Mutations in a minibinder against a tetracyclin repressor-like protein

The target was the tetracyclin repressor-like C-terminal domain-containing protein from Actinomycetes.

Target sequence: MAGAPRAVDGLRAFLMAPVGDPDGVAAQRGCLLANSTCELVTSDDEVRAEARRVYEETTALVAECVTRAQAEGDLPGHADPVETARALLAAQHGLMFTGRSGLGVEVLARTAQTLASQLLGEPADR

Starting binder sequence: SDDEDDEDFFDSLENALKFLNFIFPGNPDVDSVIEEFENPSTPEELLEFLRKLTEFLKKARKN

This is the structural model for those sequences.
């Protein structure tokens, strides 16, 4: 099941996703797309504009999850959900980039856990 | 720089795919979109993929 019972656990899994598949199909696809699209994106403004729309829609979806985590009491209610979503996406982007740079799985996992603690707090003691 | 813009585009696409896999693991519609555009080689093919992804994300938000 993809969805988590609490929204903050879903956000944590989203942030940790690059650790779970450092050599998986999505990472390999990402590399192939980057090689093909770097030259295409440089020369096509419409592709760049549509990629921005994908980023905006993804940000909005994550922001809805942040809002739910705030309503459930797991994240501070005063934080801006959109700014929080942008921080989470930037952190995930950094983890994917770091994973591609050949740093080992252990470094990636510790980095991801540090980012999760700073952005989402410690997992609840239960 | 233009290179940083290219990196942001690439990261946005990977984010969307990873998020969709998290929310809808094993969803045939998501898998179908990913497989259809495995190696886009023209701006038109890439643009078509991105537009389908945008529509899917909008539907996911409404559900």
């Amino acid at each position: 099941m993809a969805g988590a019972p609490r929204a903050v656990d879903g956000l944590r899994a989203f942030l940790m996703a690059p650790v779970g598949d450092p050599d998986g199909v999505a990472a390999q696809r990402g590399c192939l797309l980057a090689n093909s699209t770097c030259e295409l994106v440089t020369s096509d403004d419409e592709v760049r504009a549509e990629a921005r729309r994908v980023y905006e829609e993804t940000t909005a979806l994550v922001a809805e999850c942040v809002t739910r985590a705030q309503a459930e009491g797991d994240l501070p209610g005063h934080a801006d959900p959109v700014e929080t979503a942008r921080a989470l996406l930037a952190a995930q982007h950094g983890l994917m980039f770091t994973g591609r740079s050949g740093l080992g799985v252990e470094v990636l996992a510790r980095t991801a856990q540090t980012l999760a603690s700073q952005l989402l707090g410690e997992p609840a003691d239960r | 720089s233009d290179d940083e813009d290219d990196e942001d585009f690439f990261d946005s696409l990977e984010n969307a795919l990873k998020f969709l896999n998290f929310i809808f693991p094993g969803n045939p519609d998501v898998d179908s979109v990913i497989e259809e555009f495995e190696n886009p080689s023209t701006p038109e093919e890439l643009l078509e993929f991105l537009r389908k992804l945008t529509e899917f994300l909008k539907k996911a938000r409404k559900n």

All structures and binding outcomes described here were predicted by computation, and none was measured.

1. The starting design, the first reference, received S12R, F22K, I34E and P43L. It had no reliable placement on the target, so the old residues had no assignable contacts. The mutant was predicted to bind worse and was dropped. Its placement was also uncertain, leaving the loss unexplained.

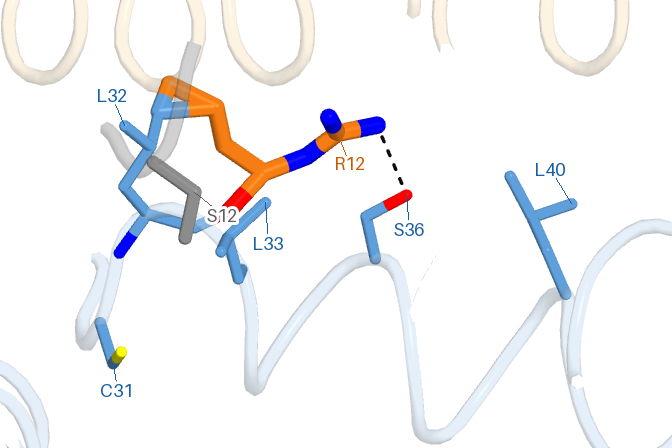
S12R near target C31, L32 and L33, with the old binder overlaid on the new pose, the old side chain gray, the new one orange and target residues blue. Each close-up shows one of several predicted models, with close polar atoms joined by dashes; some don't hold up in repeat predictions, and the text doesn't count them.

2. D6Y and F9R changed two residues of binder helix 1, neither with a known partner. Predicted binding was about the same. No definite binding mode emerged, and the reference stayed.

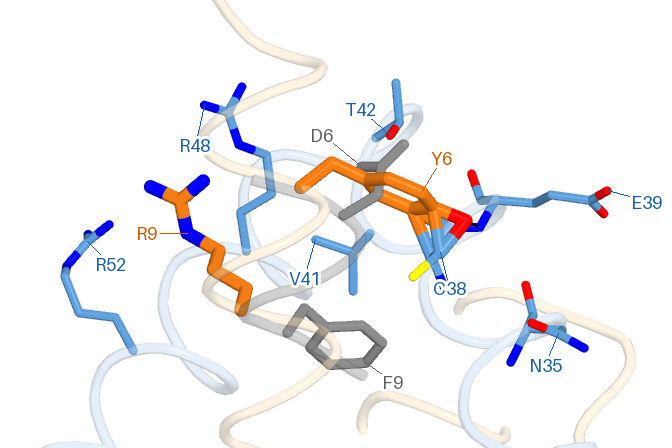
F9R and D6Y with target C38, E39, R48 and R52.

3. F9Q and L53E made hydrophobic positions in binder helices 1 and 3 polar; neither had defined contacts. The mutant was inferior by the score and was discarded. It still lacked a dependable pose, so contacts offered no explanation.

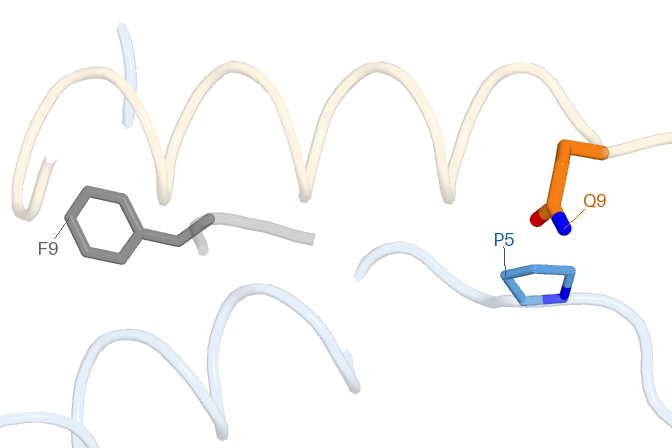
F9Q near target P5, with the old binder overlaid on the new pose.

4. L57H and R61N altered the end of binder helix 3, whose partners were likewise unknown. The pair was predicted to weaken binding and was not kept. There was again no trustworthy interface to interpret.

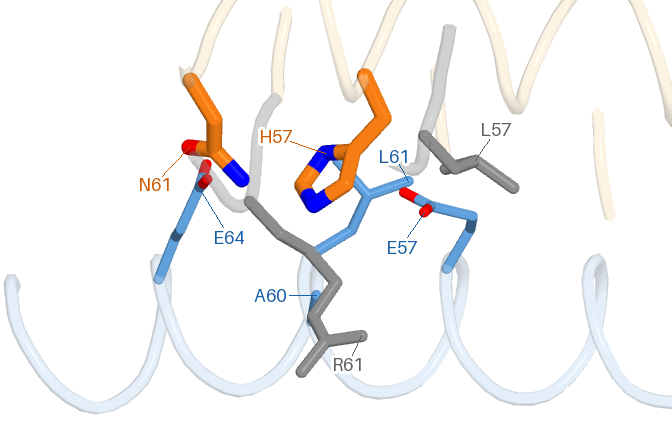
L57H and R61N near target E57, A60 and L61, with the old binder superimposed on the new pose.

5. E38W in binder helix 2 and L57V in helix 3 replaced residues without established contacts. The mutant scored about level with the reference, which was retained. Its docking remained unresolved.

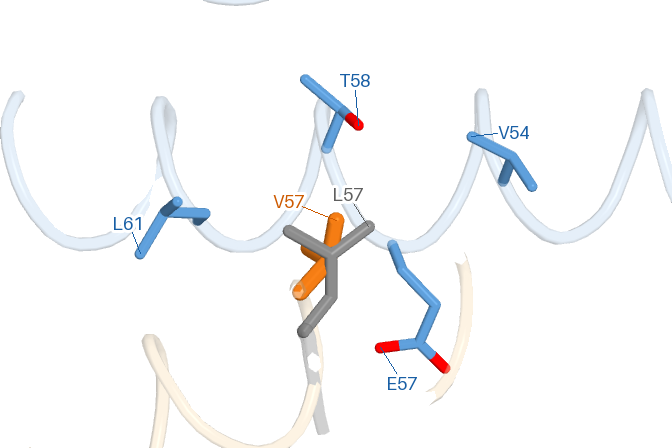
L57V with target V54, E57, T58 and L61.

6. F9W enlarged a binder aromatic residue that had no assigned partner. Predicted binding hardly changed. The larger ring did not settle the pose, and the starting design remained the reference.

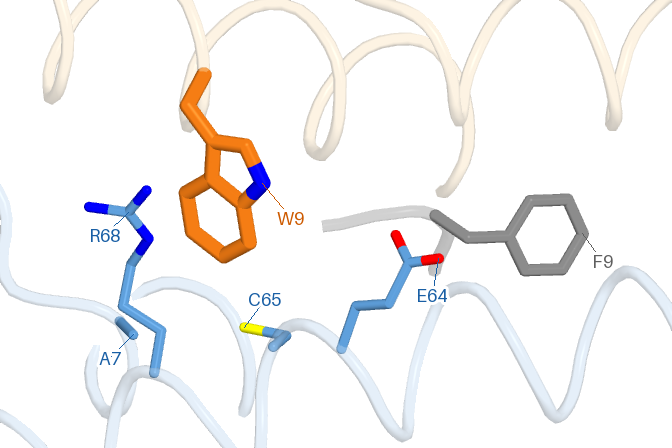
F9W near target E64, C65 and R68, with the old binder overlaid on the new pose.

7. D11Y and S12I in binder helix 1 came with E38N in helix 2 and E41 in place of a loop serine (S41E), all at positions without defined contacts. The mutant was predicted to bind better and became the reference. It adopted a definite pose, in which Y11 lay against target H93 and R100, hydrogen bonding to the latter, and I12 packed against target Y55 and H93. Binder N38 and E41 only grazed target L32 and L40, respectively. The added nonpolar surface on helix 1 probably anchored the binder, although no mutation was tested alone.

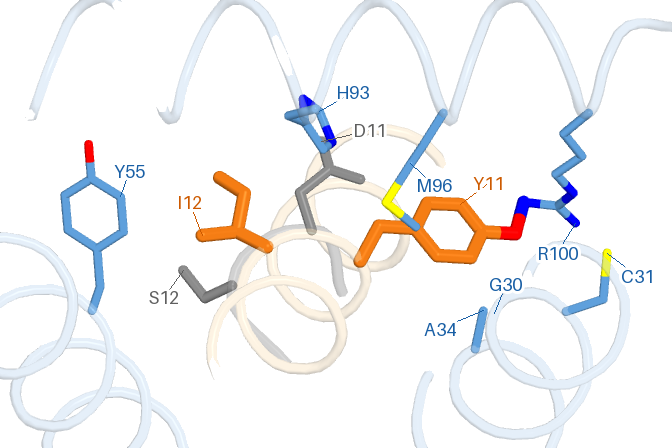
D11Y and S12I with target Y55, H93, M96 and R100.

8. D6E, F9M, P40Y and L53I were combined. Binder D6 had formed a salt bridge with target R48, F9 had covered target A51, R52 and Y55, P40 had brushed target S36, T37 and L40, and L53 had met target V54. Predicted binding was similar, and the reference stayed. In a shifted pose, E6 touched target T42, M9 kept only target A51, Y40 reached target C38 and V41, and I53 retained target V54. Gains and losses may have cancelled.

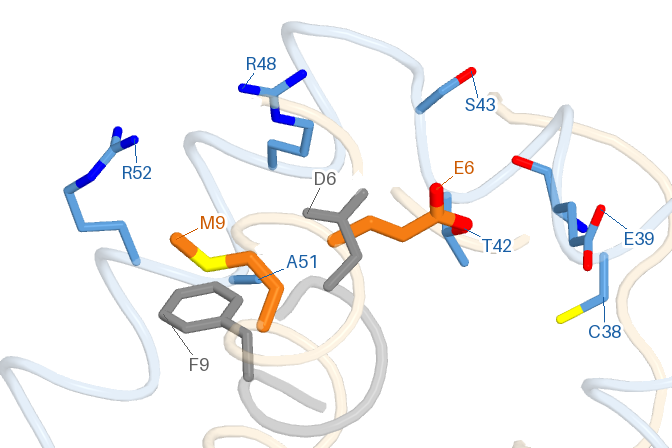
D6E and F9M with target T42, R48, A51 and R52.

9. The next mutant carried L13V, N15P, I34A and L57F. Binder L13 and L57 had both contacted target V54, with L57 also on target E57. Binder N15 had packed against target Q92 and M96, hydrogen bonding to Q92, while I34 had skimmed target R29. The set was predicted to weaken binding and was dropped. The defined pose disappeared. Proline, which lacks a backbone amide hydrogen, may have disrupted helix 1, though the other mutations could have contributed.

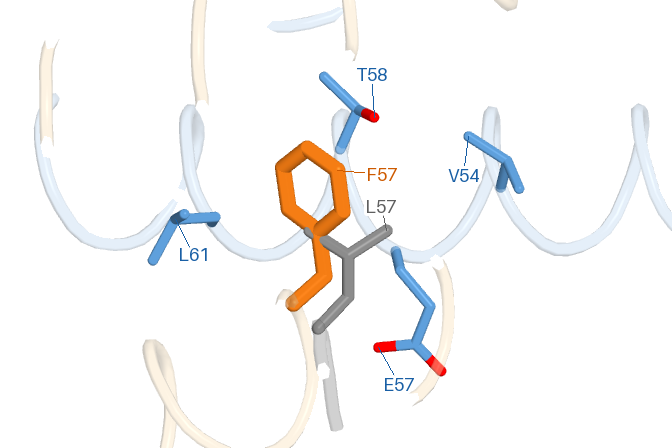
L57F with target V54, E57, T58 and L61.

10. F10D replaced a binder ring that rested on target L33, T37 and V41. The mutant was comparable by the score and was not adopted. D10 found no lasting partner, the pose moved, and binder Y11 lost its packing against target R100. The ring was apparently dispensable despite its contacts.

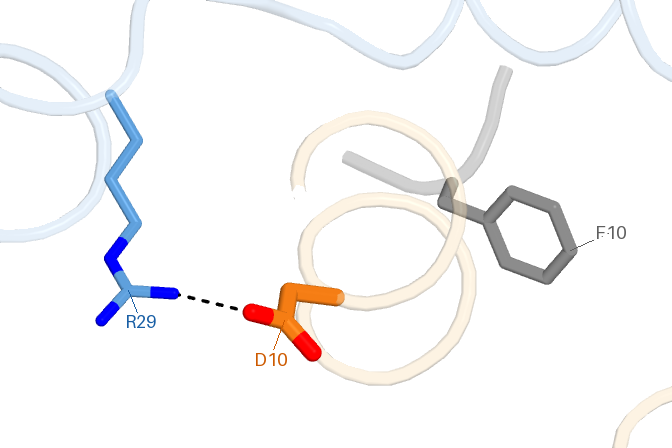
F10D near target R29, with the old binder superimposed on the new pose.

11. P40R changed the binder loop residue that lightly touched target S36, T37 and L40. It left predicted binding essentially unchanged, and the reference stood. R40 made a backbone hydrogen bond with target T37, but packing elsewhere was both gained and lost, perhaps leaving no net benefit.

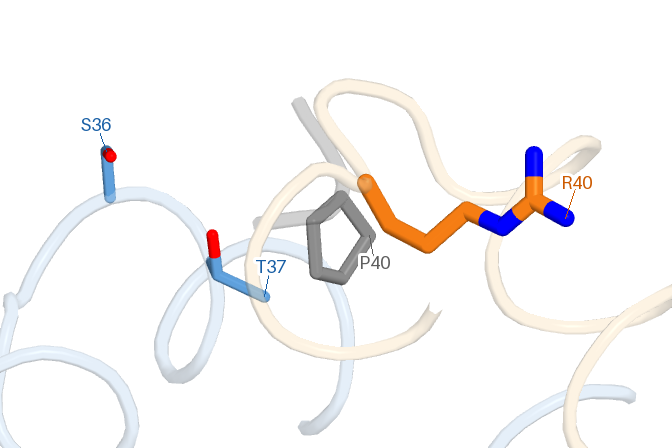
P40R with target S36 and T37.

12. D6T and D8A removed two acidic groups from binder helix 1, where D6 had paired with target R48 and D8 had leaned on target H93. The mutant was predicted to bind about as well and was not kept. T6 met target C38 and V41, while A8 still touched target H93, suggesting that neither charge was essential.

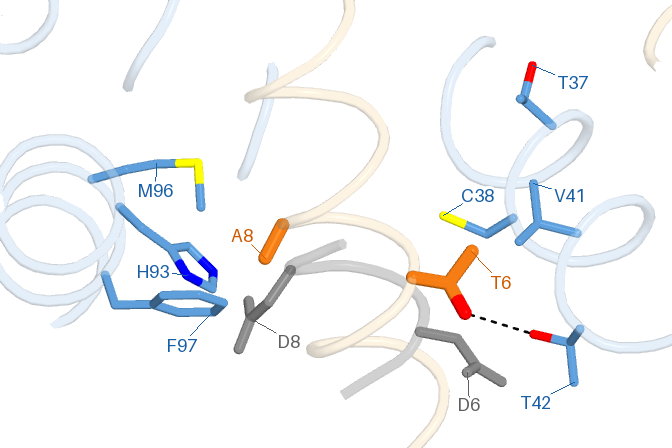
D6T and D8A with target C38, V41 and H93.

13. K18Q and F22I lay further along binder helix 1. K18 had made only glancing contact with target F14, A26 and M96, and F22 had sat against target G10 and A13. The mutant was predicted to bind far better and became the reference. Q18 hydrogen bonded to target Q92, and I22 kept the ring's partners. Binder Y11, E14 and N15 gained packing against target F97, A26 and L89, respectively, although the salt bridge from binder D6 to target R48 was among the contacts lost. A neutral amide may have suited target Q92, and isoleucine may have fitted more closely against the small glycine and alanine, but the two effects were not separated.

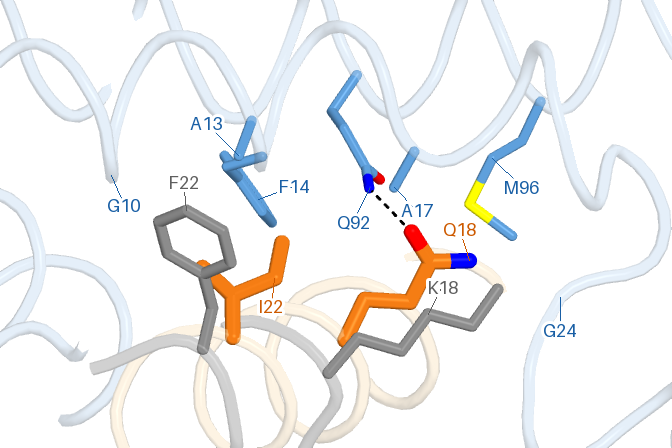
K18Q and F22I with target G10, A13, F14 and Q92.

14. N15S shortened a binder residue that touched target L89 and hydrogen bonded to target Q92. This mutation was predicted to strengthen binding and was carried forward. S15 packed against target F14 and hydrogen bonded to target H93, while binder Y11 gained a backbone hydrogen bond with that histidine. The smaller side chain probably let helix 1 seat better while keeping a polar partner.

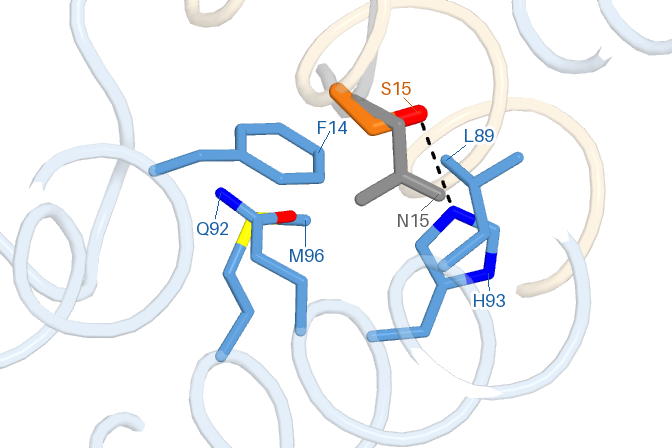
N15S with target F14, L89, Q92 and H93.

15. I34Y placed a large aromatic residue in binder helix 2, where isoleucine had scarcely reached target R29. The mutant was inferior by the score and was set aside. Y34 packed against target R29 and L32, but binder E14 lost its hydrogen bond to the backbone of target V25. The added bulk may have disturbed a more useful interaction than those it created.

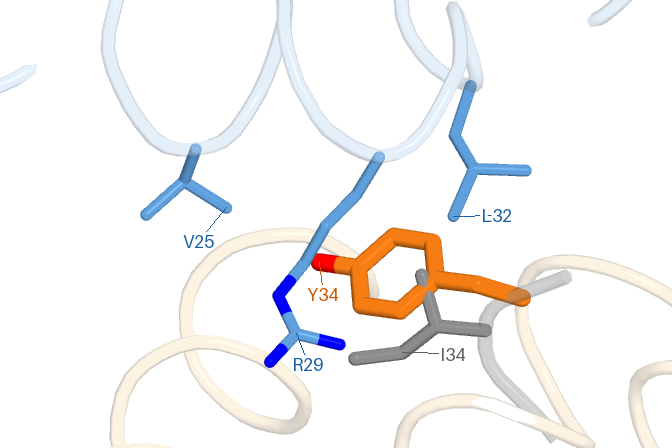
I34Y with target V25, R29 and L32.

16. D2G and D3E altered binder N-terminal residues with no persistent target contact. Predicted binding stayed about the same, and the reference was retained. The new residues also lacked steady partners, consistent with a tip lying outside the interface.

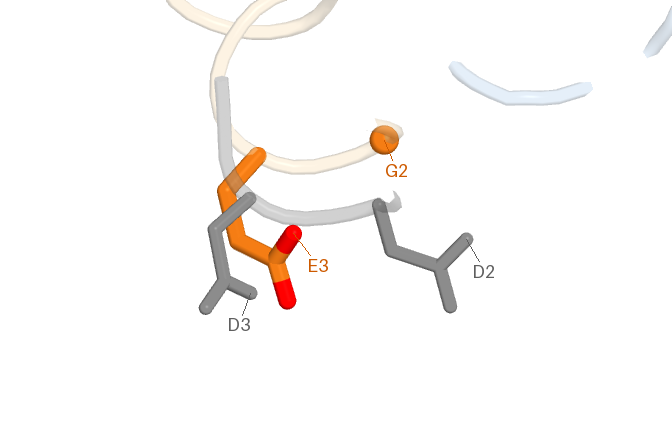
D2G and D3E, with no target residue near enough to draw.

17. D5E lengthened a binder side chain that packed against target R48 and formed a salt bridge with it. The mutant roughly tied with the reference by the score and was not adopted. E5 preserved the salt bridge, so either acidic residue seemed to serve.

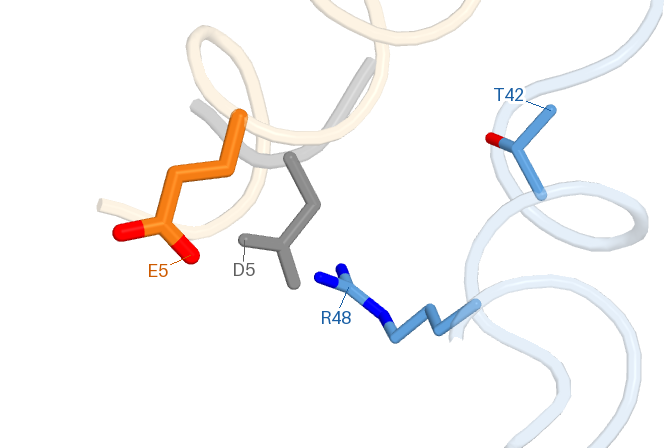
D5E with target T42 and R48.

18. L20I and L50E replaced two binder leucines, the first grazing target L61 and the second resting on target V47 and E50. Little change in binding was predicted, and the reference stayed. I20 remained marginal, while binder E50 kept both partners and added target A51. Glutamate's methylene groups may have supplied some of leucine's packing.

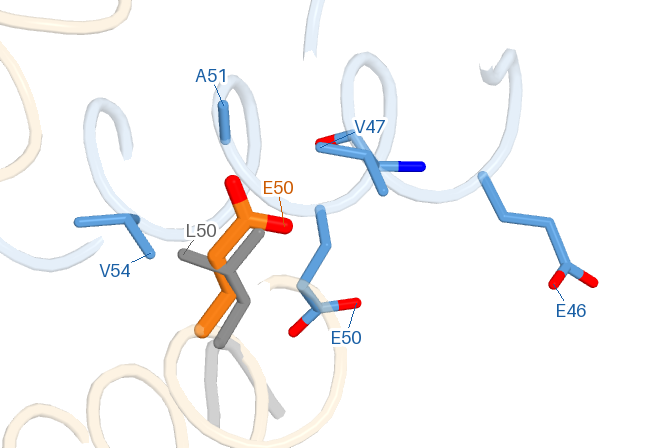
L50E with target V47, E50 and A51.

19. F10L, F37L, P40Q and L47V were made together. Binder F10 had touched target R100, F37 had covered target C31 and L33, P40 had lacked a stable partner, and L47 had met target E46, V47 and E50. The mutant was predicted to bind about equally well and was not kept. L10 reached target C38, L37 met target L32 and L33, Q40 brushed target L40, and binder V47 no longer reached target E50. New salt bridges from binder R51 to target E46 and E50 may have offset losses such as the hydrogen bond from binder T54 to target E50.

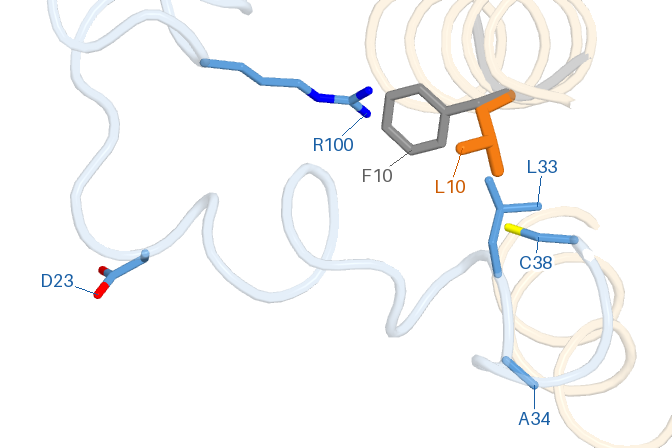
F10L with target L33, C38 and R100.

The best design was mutant 14, which carried D11Y, S12I, N15S, K18Q, F22I, E38N and S41E. It had a confidently modelled interface and was predicted to bind far better than the start.

Final binder sequence: SDDEDDEDFFYILESALQFLNIIFPGNPDVDSVIEEFNNPETPEELLEFLRKLTEFLKKARKN

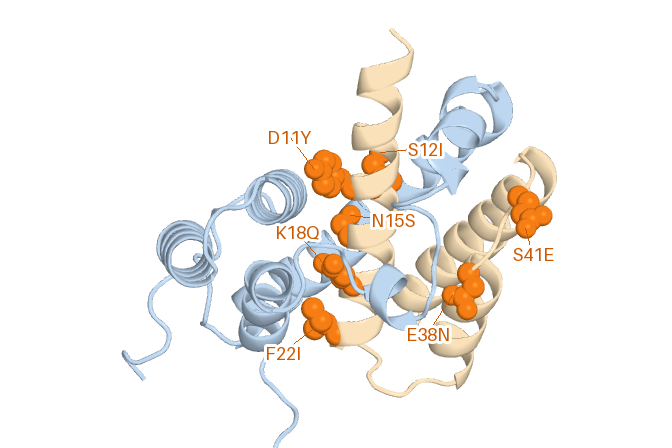
The final complex, with the target pale blue, the binder pale orange and side chains that differ from the start as orange spheres.

Overall, the predictions favored a binder whose helix 1 combined nonpolar packing with neutral hydrogen bonding groups. An aromatic residue at binder position 11 suited target H93, M96 and F97. Branched hydrophobic residues suited position 12, against target V54 and Y55, and position 22, against target G10, A13 and F14. A small hydroxyl side chain at 15 and an amide at 18 paired with target H93 and Q92, respectively. Of these choices, only serine 15 was tested alone.

Unchanged residues completed the modelled interface. Binder F19 lay among target L11, F14, L61, V62 and C65, binder E14 bonded to the backbone of target V25 and A26, and an acid at binder position 5 paired with target R48. Binder helix 3 laid leucines along target V47 and V54 and paired its R61 with target E57. Binder positions 2, 3, 6, 10 and 40 tolerated change without gain. The predictions favored avoiding tyrosine at binder position 34 and, less certainly, proline at 15.